# Designing a 91-residue minibinder against a STAS/SEC14 domain from Sphingomonas

The surface covered here, on the STAS/SEC14 domain-containing protein from Sphingomonas, is a mostly nonpolar patch made by helices and the loops beside them. Polar groups and one positive charge sit at its rim. The binder is a 91-residue minibinder that lays its second and third helices across this patch. Every structure and every change in binding described below is computed, not measured, so each should be read as a prediction.

Target sequence: MTLIPIADDPAFAAGIDPATRRLDFALFGHWDLPTVTRFETAIRATVARLPSLGIRPGDQVALFDTTRFTVQSPDVLAALGRIASDPRVTSRRIALVLASALLRMQAKRAMPHLAFFDSRDAALGWLAGNEPPPA

Starting binder sequence: MSKKKVERMKELIEEIIEALEEKSGELTEKQKKYLEEFKELRKVFEEAEDEEEYFEDAKELIKLFLKSDEDDGGELFDFFKEGFEEIEDDD

Modelled complex:
Amino acid sequence: MTLIPIADDPAFAAGIDPATRRLDFALFGHWDLPTVTRFETAIRATVARLPSLGIRPGDQVALFDTTRFTVQSPDVLAALGRIASDPRVTSRRIALVLASALLRMQAKRAMPHLAFFDSRDAALGWLAGNEPPPA
Amino acid sequence: MSKKKVERMKELIEEIIEALEEKSGELTEKQKKYLEEFKELRKVFEEAEDEEEYFEDAKELIKLFLKSDEDDGGELFDFFKEGFEEIEDDD
Repeated sequence: MTLIPIADDPAFAAGIDPATRRLDFALFGHWDLPTVTRFETAIRATVARLPSLGIRPGDQVALFDTTRFTVQSPDVLAALGRIASDPRVTSRRIALVLASALLRMQAKRAMPHLAFFDSRDAALGWLAGNEPPPA
Repeated sequence: MSKKKVERMKELIEEIIEALEEKSGELTEKQKKYLEEFKELRKVFEEAEDEEEYFEDAKELIKLFLKSDEDDGGELFDFFKEGFEEIEDDD
């Protein structure tokens, strides 16, 4: 399976897997607010491509790979939390893959409604509806 | 008093880093991950405009580390638990 690339930024990558109706994002490093703004633009562009692929916006699932994403400031976390709750860009299921306990604690406070996973495979299984969310 | 607790927290983080680095060739993968997280947290405190913003995150990371060490039968829980309790004490 090859992702359709939508954005390739030093701080993130965005793509679509149309076979599984899945948005795929990877986040890197330590961000500032301008970076969050660019990320929001990339998310909107990614969602905007869905009709051309035969996917109704909102029917897709999303995976955010944050295994190379570090601790973030409270301002960045708040901005990301607002994006995660924005109905214009939200997905039917949203999974975060995390490697850091510190980032997990930050993300759970800022985005408690998302599903959190330690591995990409577990996240993909849940996004397909095959597994319950983690405890 | 809050400022004194932040300084105790930073001292505890440094002590944990030093203890993990002394074991360097003997660290489990889990311990290696915690070492990197504590180093990142140390850097965050050095660069922060308001160190108190990160105090609760740091406290929870230490708590998770010590619980993980205790569950694995390690020695670090016993060594650091008193210092951690002092940080929790003035809720």

On the target, the helical part of the site consists of Pro74, Leu77, Ala101, Leu102, Met105, Gln106 and Arg109. The loops add His30, the stretch from Thr70 to Ser73, and the pair Ala99 and Ser100. Each trial below alters the current lead, meaning the best design up to that point.

## Trial 1: E53Q

This change replaces Glu53, on the binder's third helix, with Gln. Should E53Q be made, recognition of the target is predicted to improve. The starting design has no reliable modelled placement on the target, so Glu53 has no contacts to compare. With the change, a placement emerges in which Gln53 rests against the target's Pro74. Glu and Gln are similar in size, so the likely benefit is the removal of a negative charge that Pro74 cannot use. E53Q is carried forward.

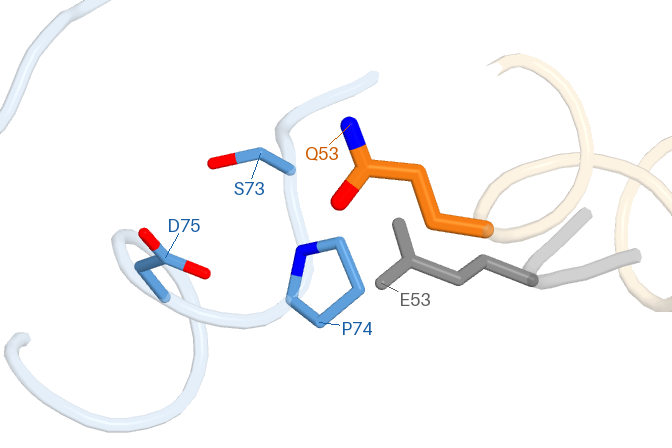
Close-up of E53Q, with the old side chain in gray, the new one in orange and the target's Ser73, Pro74 and Asp75 in blue. Dashes in these pictures mark polar contacts in a single prediction; the text follows the consensus of the predictions, so the two can differ.

## Trial 2: E37L

Glu37, on the binder's second helix, becomes Leu. Owing to E37L, the modelled complex weakens. In the current lead, the Glu37 side chain hydrogen-bonds to the target's Ser100 and to the backbone of Ala101, and also lies against Ser100. With Leu37 the model no longer settles on a dependable placement, so no new contacts can be read. A plausible reason is that Leu, being nonpolar, cannot replace those hydrogen bonds. The current lead keeps Glu37.

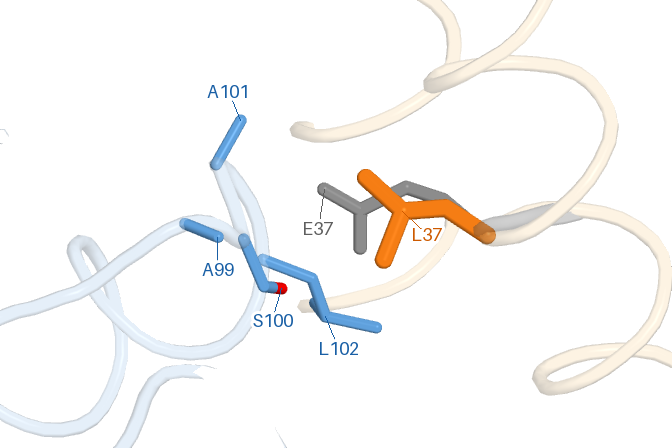
Close-up of E37L, the variant laid onto the earlier design's pose, with the target's Ala99, Ser100, Ala101 and Leu102.

## Trial 3: E60N + L64F

Two changes on the third helix are made together: Glu60 becomes Asn and Leu64 becomes Phe. Predicted binding after E60N + L64F is worse than that of the current lead. Beforehand, both Glu60 and Leu64 touch the target's Met105. Afterwards the binder has no trustworthy placement, and neither contact can be confirmed. The pair swaps an acid for a shorter neutral side chain and an aliphatic one for a larger aromatic, and the trial cannot say which does the harm. Neither is kept.

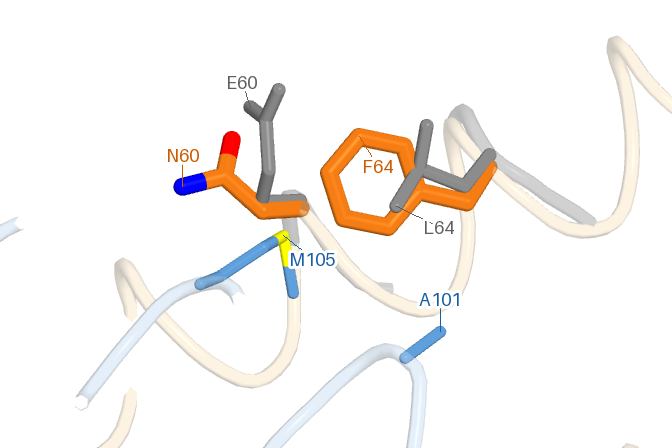
Close-up of E60N and L64F, the variant laid onto the earlier design's pose, with the target's Ala101 and Met105.

## Trial 4: Q53F

Gln53, introduced in the first trial, is replaced by Phe. If Q53F were made, binding to the target would probably be untouched, according to the predictions. Phe53 stays against Pro74 and reaches Leu77 as well, as might be expected of a larger, nonpolar side chain. Elsewhere, Glu37 and Leu41 gain contacts around Ala101 and Leu102, while Tyr54 loses Ser73 and Asp57 loses its hydrogen bond to Gln106. These gains and losses may roughly cancel. The current lead retains Gln53.

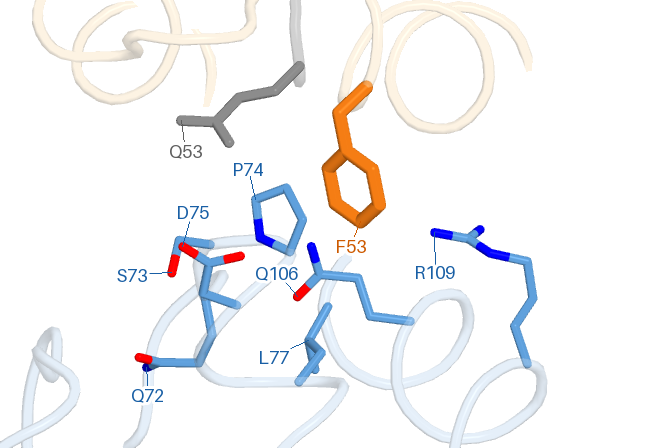
Close-up of Q53F, with the target's Gln72, Ser73, Pro74, Asp75, Leu77, Gln106 and Arg109.

## Trial 5: K33E

Lys33, on the second helix, becomes Glu, which reverses its charge. Predicted binding after K33E is reduced, tentatively. Lys33 makes only a marginal contact with the target's Ala99, and with Glu33 the modelled placement is lost altogether. So slight a contact does not explain the result. What can be said is that Ala99, a small nonpolar residue, offers a negative charge nothing to pair with. Lys33 stays in the current lead.

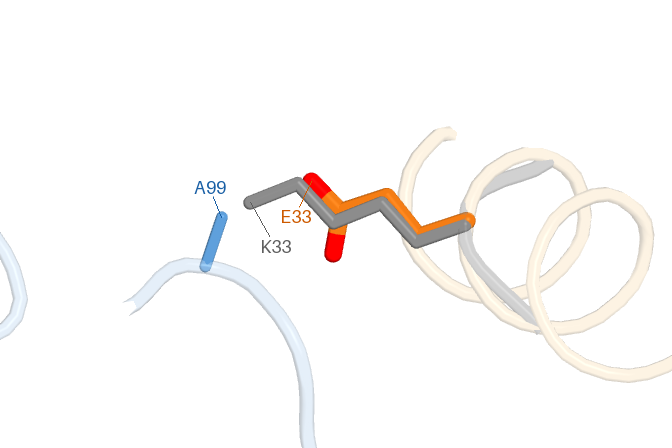
Close-up of K33E, the variant laid onto the earlier design's pose, with the target's Ala99.

## Trial 6: K33M + E40N

Two positions on the second helix change together: Lys33 becomes Met and Glu40 becomes Asn. Once K33M + E40N is introduced, the binder becomes neither a tighter nor a weaker binder in the predictions. Met33 touches Ala99 and Ala101 only lightly, and Asn40 keeps the contact that Glu40 has with Thr70. Nearby, Tyr34 gains Ala101, and the Glu37 side chain gains a hydrogen bond to the backbone of Leu102. The extra contacts bring no predicted advantage, and nothing in the modelled interface shows why. Neither change is carried forward.

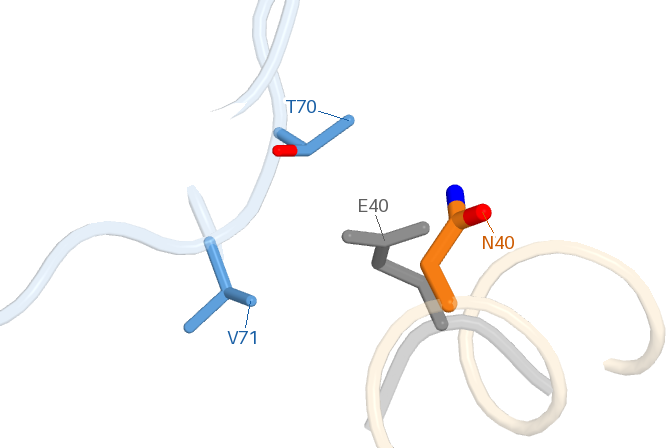
Close-up of E40N, with the target's Thr70 and Val71.

## Trial 7: E37D

Glu37 is changed again, this time to Asp, which keeps the acid but shortens the side chain. Should E37D be made, recognition of the target is predicted to improve greatly. Asp37 keeps the hydrogen bonds to Ser100 and to the backbone of Ala101, adds one to the backbone of Leu102, and touches Leu102 too. Tyr34 now meets Ala101, and Leu41 meets Leu102. The shorter acid probably suits this spot better because it retains the charge and hydrogen-bonding ability in less space. E37D joins E53Q in the current lead.

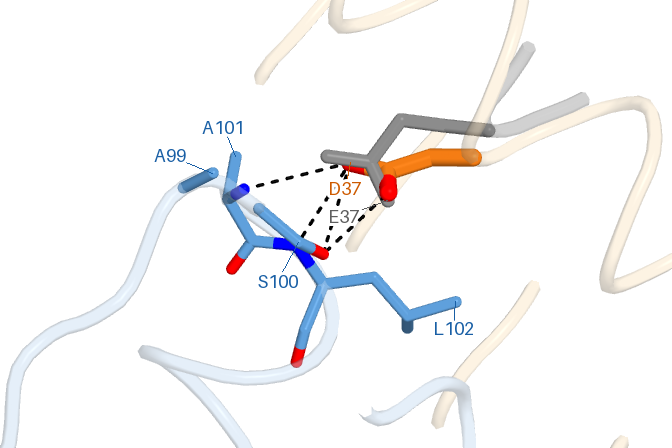
Close-up of E37D, with the target's Ala99, Ser100, Ala101 and Leu102.

## Trial 8: L61F

Leu61, on the third helix, becomes Phe. Owing to L61F, the complex is predicted to weaken greatly. Leu61 lies against the target's Leu102, in the nonpolar middle of the site. With Phe61 the model finds no dependable placement, so that contact cannot be confirmed. Phe is as nonpolar as the site would seem to want, which leaves size as the likelier problem: the interface of the current lead may lack room for the ring. The current lead keeps Leu61.

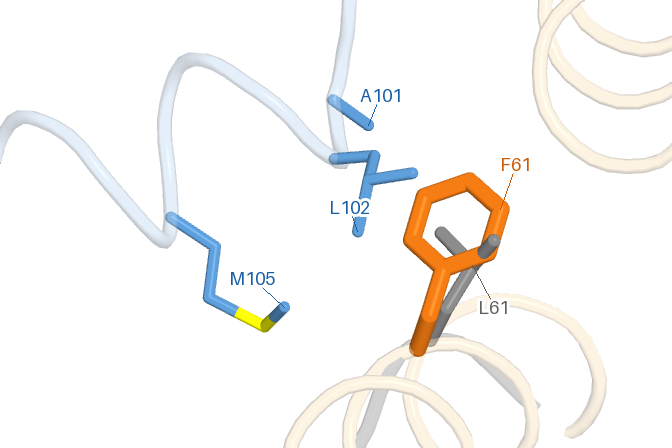
Close-up of L61F, the variant laid onto the earlier design's pose, with the target's Ala101, Leu102 and Met105.

## Trial 9: D37W

Asp37, now part of the current lead, is replaced by Trp. Predicted binding after D37W is far worse than that of the current lead. Asp37 holds Ser100 and the backbones of Ala101 and Leu102 through hydrogen bonds, and none of these can be seen with Trp37, because the modelled placement collapses. Trp is much larger and carries no charge, so it probably can neither fit the space nor do the work of the acid. Asp37 remains.

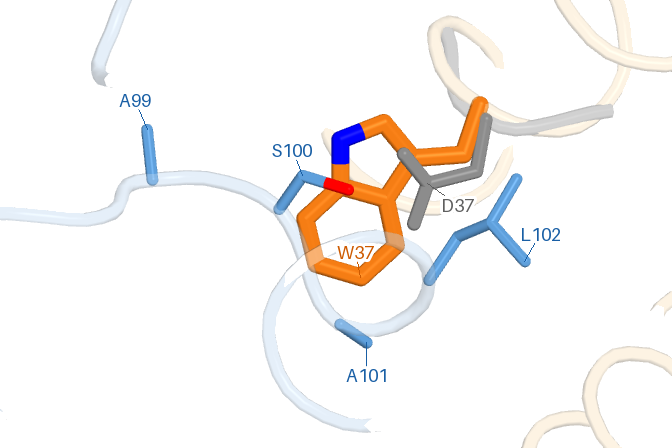
Close-up of D37W, the variant laid onto the earlier design's pose, with the target's Ala99, Ser100, Ala101 and Leu102.

## Trial 10: E40Q + E60W

Glu40 on the second helix becomes Gln, and Glu60 on the third becomes Trp. If E40Q + E60W were made, binding of this binder to the target would probably be compromised, the predictions suggest. Yet the local contacts hold: Gln40 still touches Thr70 and its side chain adds a hydrogen bond to the backbone of Val71, while Trp60 still touches Met105. The contacts therefore do not explain the loss, and the two changes cannot be separated. Both are dropped.

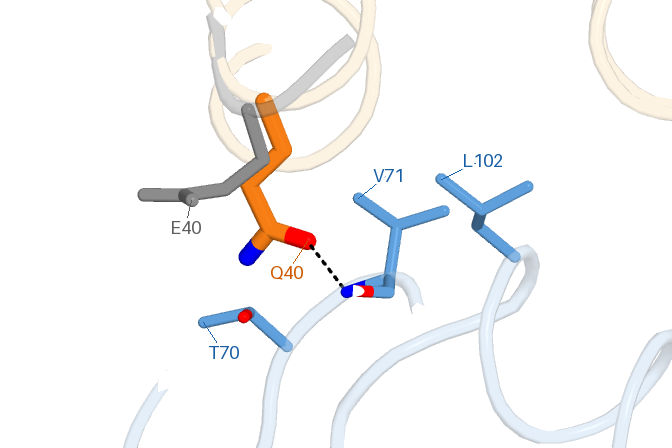
Close-up of E40Q, with the target's Thr70, Val71 and Leu102.

## Trial 11: L61W

Leu61 is tested with the largest aromatic, Trp. Predicted binding after L61W is greatly reduced, tentatively. Trp61 does keep the contact with Leu102, but Asp57, on the same helix, no longer rests against Gln106. Touching the right residue is evidently not enough in the model. The bulk of Trp may disturb the neighboring contacts, in keeping with the size problem suspected for Phe at this position. Leu61 stays.

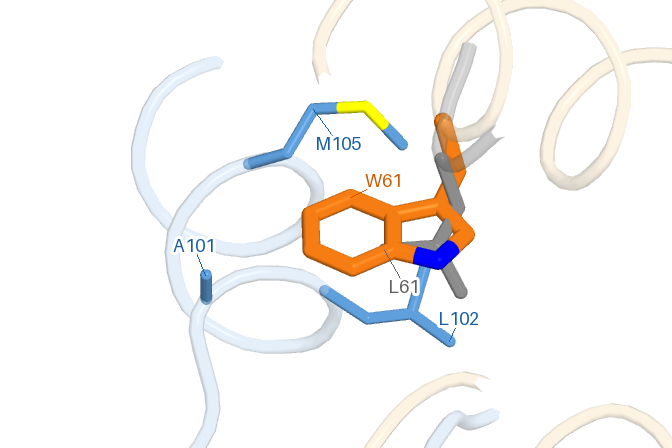
Close-up of L61W, with the target's Ala101, Leu102 and Met105.

## Trial 12: E60K

Glu60 is changed alone, to Lys, which turns a negative charge into a positive one. Once E60K is introduced, the binder becomes a much weaker binder, by prediction. Glu60 sits against Met105, and with Lys60 no reliable placement remains. The target's Arg109 belongs to the same part of the site, so a second positive charge here is probably unwelcome. Glu60 is retained.

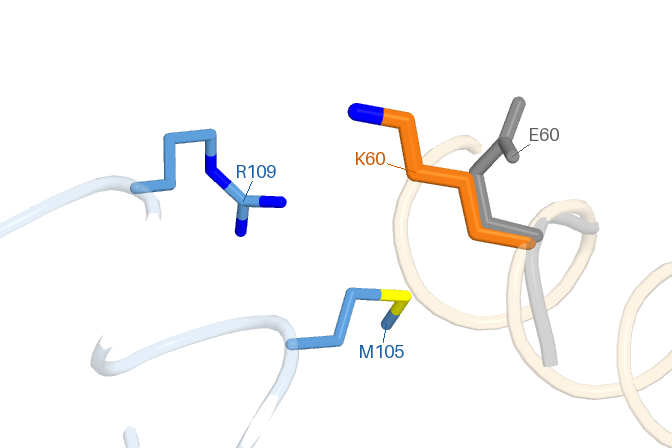
Close-up of E60K, the variant laid onto the earlier design's pose, with the target's Met105 and Arg109.

## Trial 13: E40K

Glu40, on the second helix, also has its charge reversed to Lys. Should E40K be made, recognition of the target is predicted to deteriorate greatly. Lys40 still touches Thr70, just as Glu40 does, and no other contact is seen to change. The contacts give no explanation for so large a drop. Glu40 stays in the current lead.

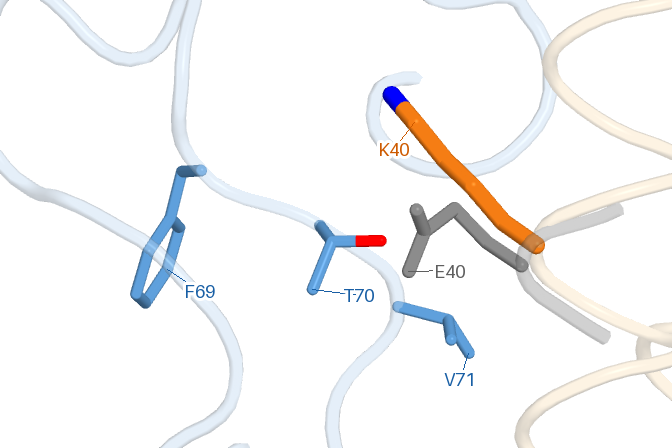
Close-up of E40K, with the target's Phe69, Thr70 and Val71.

## Trial 14: E40N + D90E

Glu40 becomes Asn, and Asp90, in the loop at the binder's far end, becomes Glu. Owing to E40N + D90E, the modelled complex strengthens. Asn40 keeps the contact with Thr70, while residue 90 has no steady contact with the target before or after. Asn is shorter than Glu and uncharged, which may suit the polar Thr70, but the contacts themselves do not account for the gain, and the credit cannot be assigned to either change. Both are carried forward.

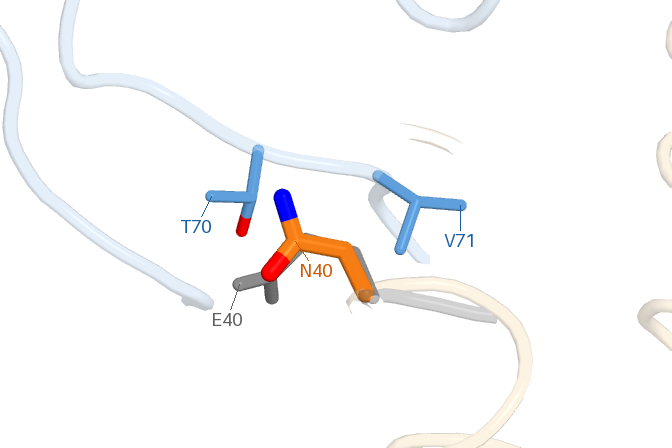
Close-up of E40N, with the target's Thr70 and Val71.

## Trial 15: Q53M + D57L

On the third helix, Gln53 becomes Met and Asp57 becomes Leu. Predicted binding after Q53M + D57L is far worse than that of the current lead. Met53 stays against Pro74. Asp57 starts with a hydrogen bond to Gln106 and a salt bridge with Arg109; Leu57 has neither, though it touches Leu102 and Gln106. Leu61 gains Met105, while Leu41 loses Leu102. The missing charge pairing with Arg109 is a plausible cause, although the two changes are not tested apart. Neither is kept.

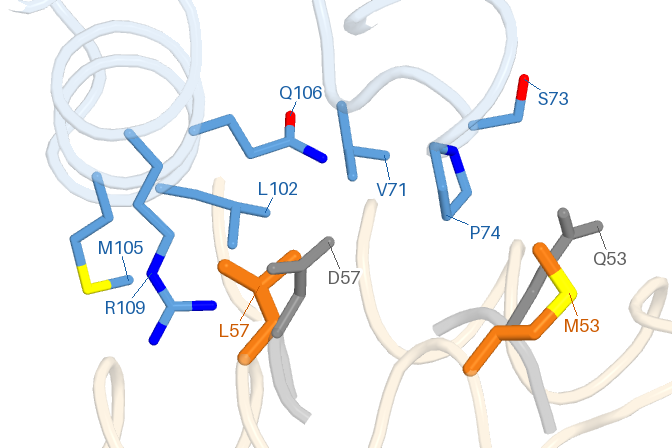
Close-up of Q53M and D57L, with the target's Val71, Ser73, Pro74, Leu102, Met105, Gln106 and Arg109.

## Trial 16: N40H

Asn40, newly in the current lead, becomes His. If N40H were made, binding to the target would probably be untouched, as far as the predictions can tell. His40 touches Thr70 as Asn40 does, and nothing else is seen to shift. The unchanged contact fits the unchanged prediction, though contact with Thr70 alone has not been a reliable guide at this position. The current lead keeps Asn40.

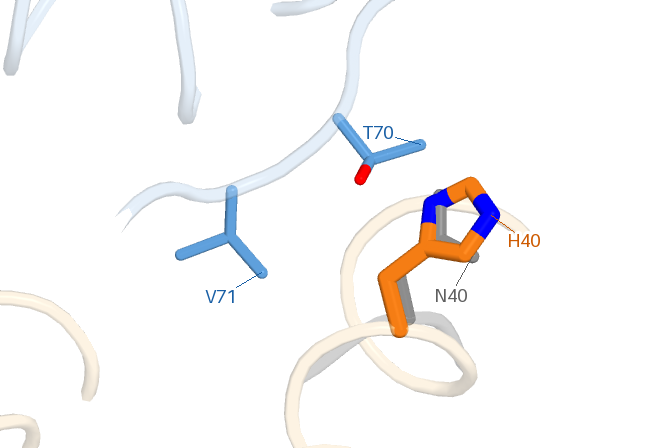
Close-up of N40H, with the target's Thr70 and Val71.

## Trial 17: D37Y

Asp37 is replaced by Tyr, an aromatic that can still form hydrogen bonds. Predicted binding after D37Y is greatly reduced, tentatively. The hydrogen bonds from Asp37 to Ser100 and to the backbones of Ala101 and Leu102 can no longer be seen, since the model gives no dependable placement. Tyr's hydroxyl evidently does not stand in for a short, charged acid, and its size probably counts against it as well. Asp37 stays.

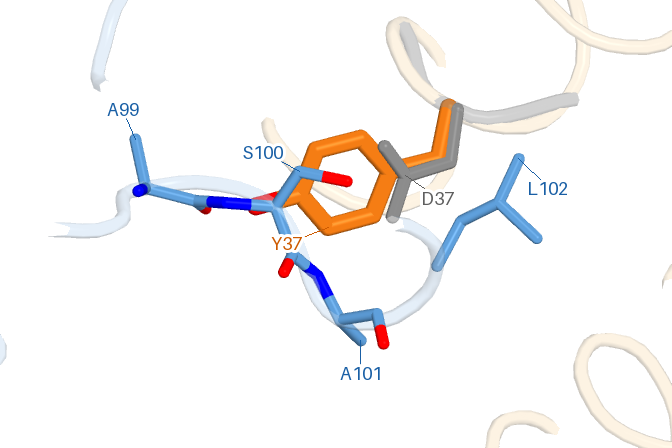
Close-up of D37Y, the variant laid onto the earlier design's pose, with the target's Ala99, Ser100, Ala101 and Leu102.

## Trial 18: K33I + L61F

Lys33 on the second helix becomes Ile, and Leu61 on the third becomes Phe. Once K33I + L61F is introduced, the binder becomes a tighter binder, by prediction. Lys33 touches Ala99; Ile33 instead meets Ser100 and Ala101. Phe61 keeps Leu102 and adds Ala101 and Met105. Tyr54 gains a hydrogen bond to His30 but loses Val71, and Asp57 no longer rests against Gln106. More nonpolar contact across the middle of the site is the likely benefit, though it belongs to the pair. Both changes are carried forward.

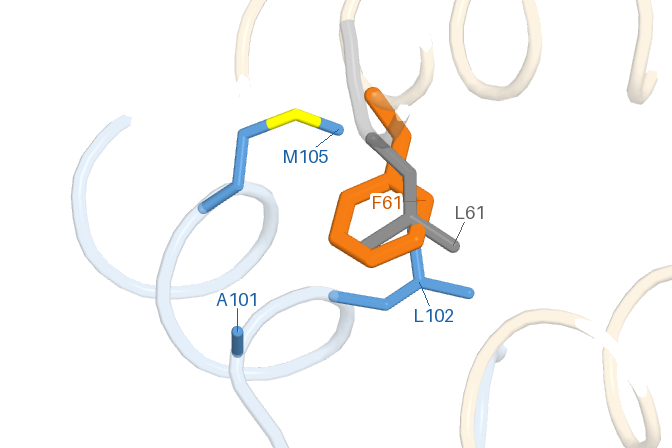
Close-up of L61F, with the target's Ala101, Leu102 and Met105.

## The best design overall

The best design is the one from trial 18, carrying E53Q + E37D + E40N + D90E + K33I + L61F. It is predicted to bind far better than the starting design, with a well-defined modelled interface.

Final binder sequence: MSKKKVERMKELIEEIIEALEEKSGELTEKQKIYLEDFKNLRKVFEEAEDEEQYFEDAKEFIKLFLKSDEDDGGELFDFFKEGFEEIEDED

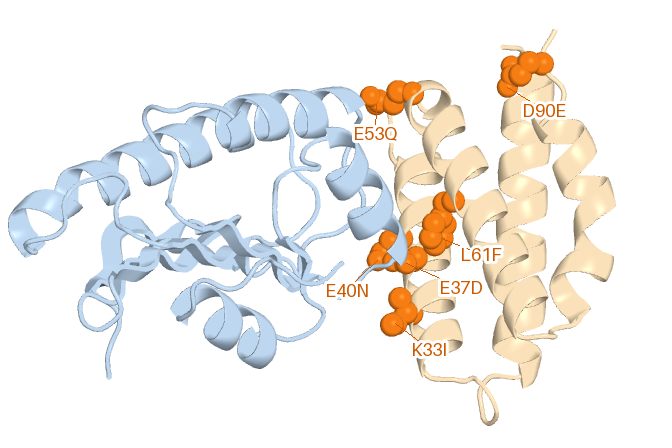
The whole final complex, with the target in pale blue, the binder in pale orange and the side chains that differ from the start shown as orange spheres.

## What this target wants from a binder

The predictions favor a short acid at position 37 above all. Asp is best, Glu is serviceable, and Leu, Trp and Tyr all fare worse there. Its task is to hydrogen-bond with Ser100 and the backbones of Ala101 and Leu102.

Around it, the nonpolar middle of the target favors nonpolar side chains. Tyr34 meets Ala101, Leu41 meets Leu102, and Val44 meets His30 and Val71. Position 61 needs care: Phe fails on its own in an earlier lead but succeeds alongside Ile33 in a later one that also carries Asn40 and Glu90. The predictions therefore support Phe61 only in that company, and Trp61 not at all. At position 33, Glu is best avoided; Ile looks good, but only as tested with Phe61.

Near Arg109, the predictions favor keeping negative charge. In the final design both Asp57 and Glu60 form salt bridges with it. Every replacement of Glu60 does worse, though only Lys is tested alone, and the case for Asp57 rests on a paired trial.

At the rim, position 53 seems to prefer a neutral side chain against Pro74: Gln improves on Glu, and Phe matches Gln, while Met is tested only in a losing pair. Position 40 accepts Asn or His beside Thr70, while Lys is strongly disfavored for reasons the contacts do not reveal. The broader lesson is that keeping a contact does not guarantee keeping predicted affinity, so a change at this site is best judged together with its neighbors.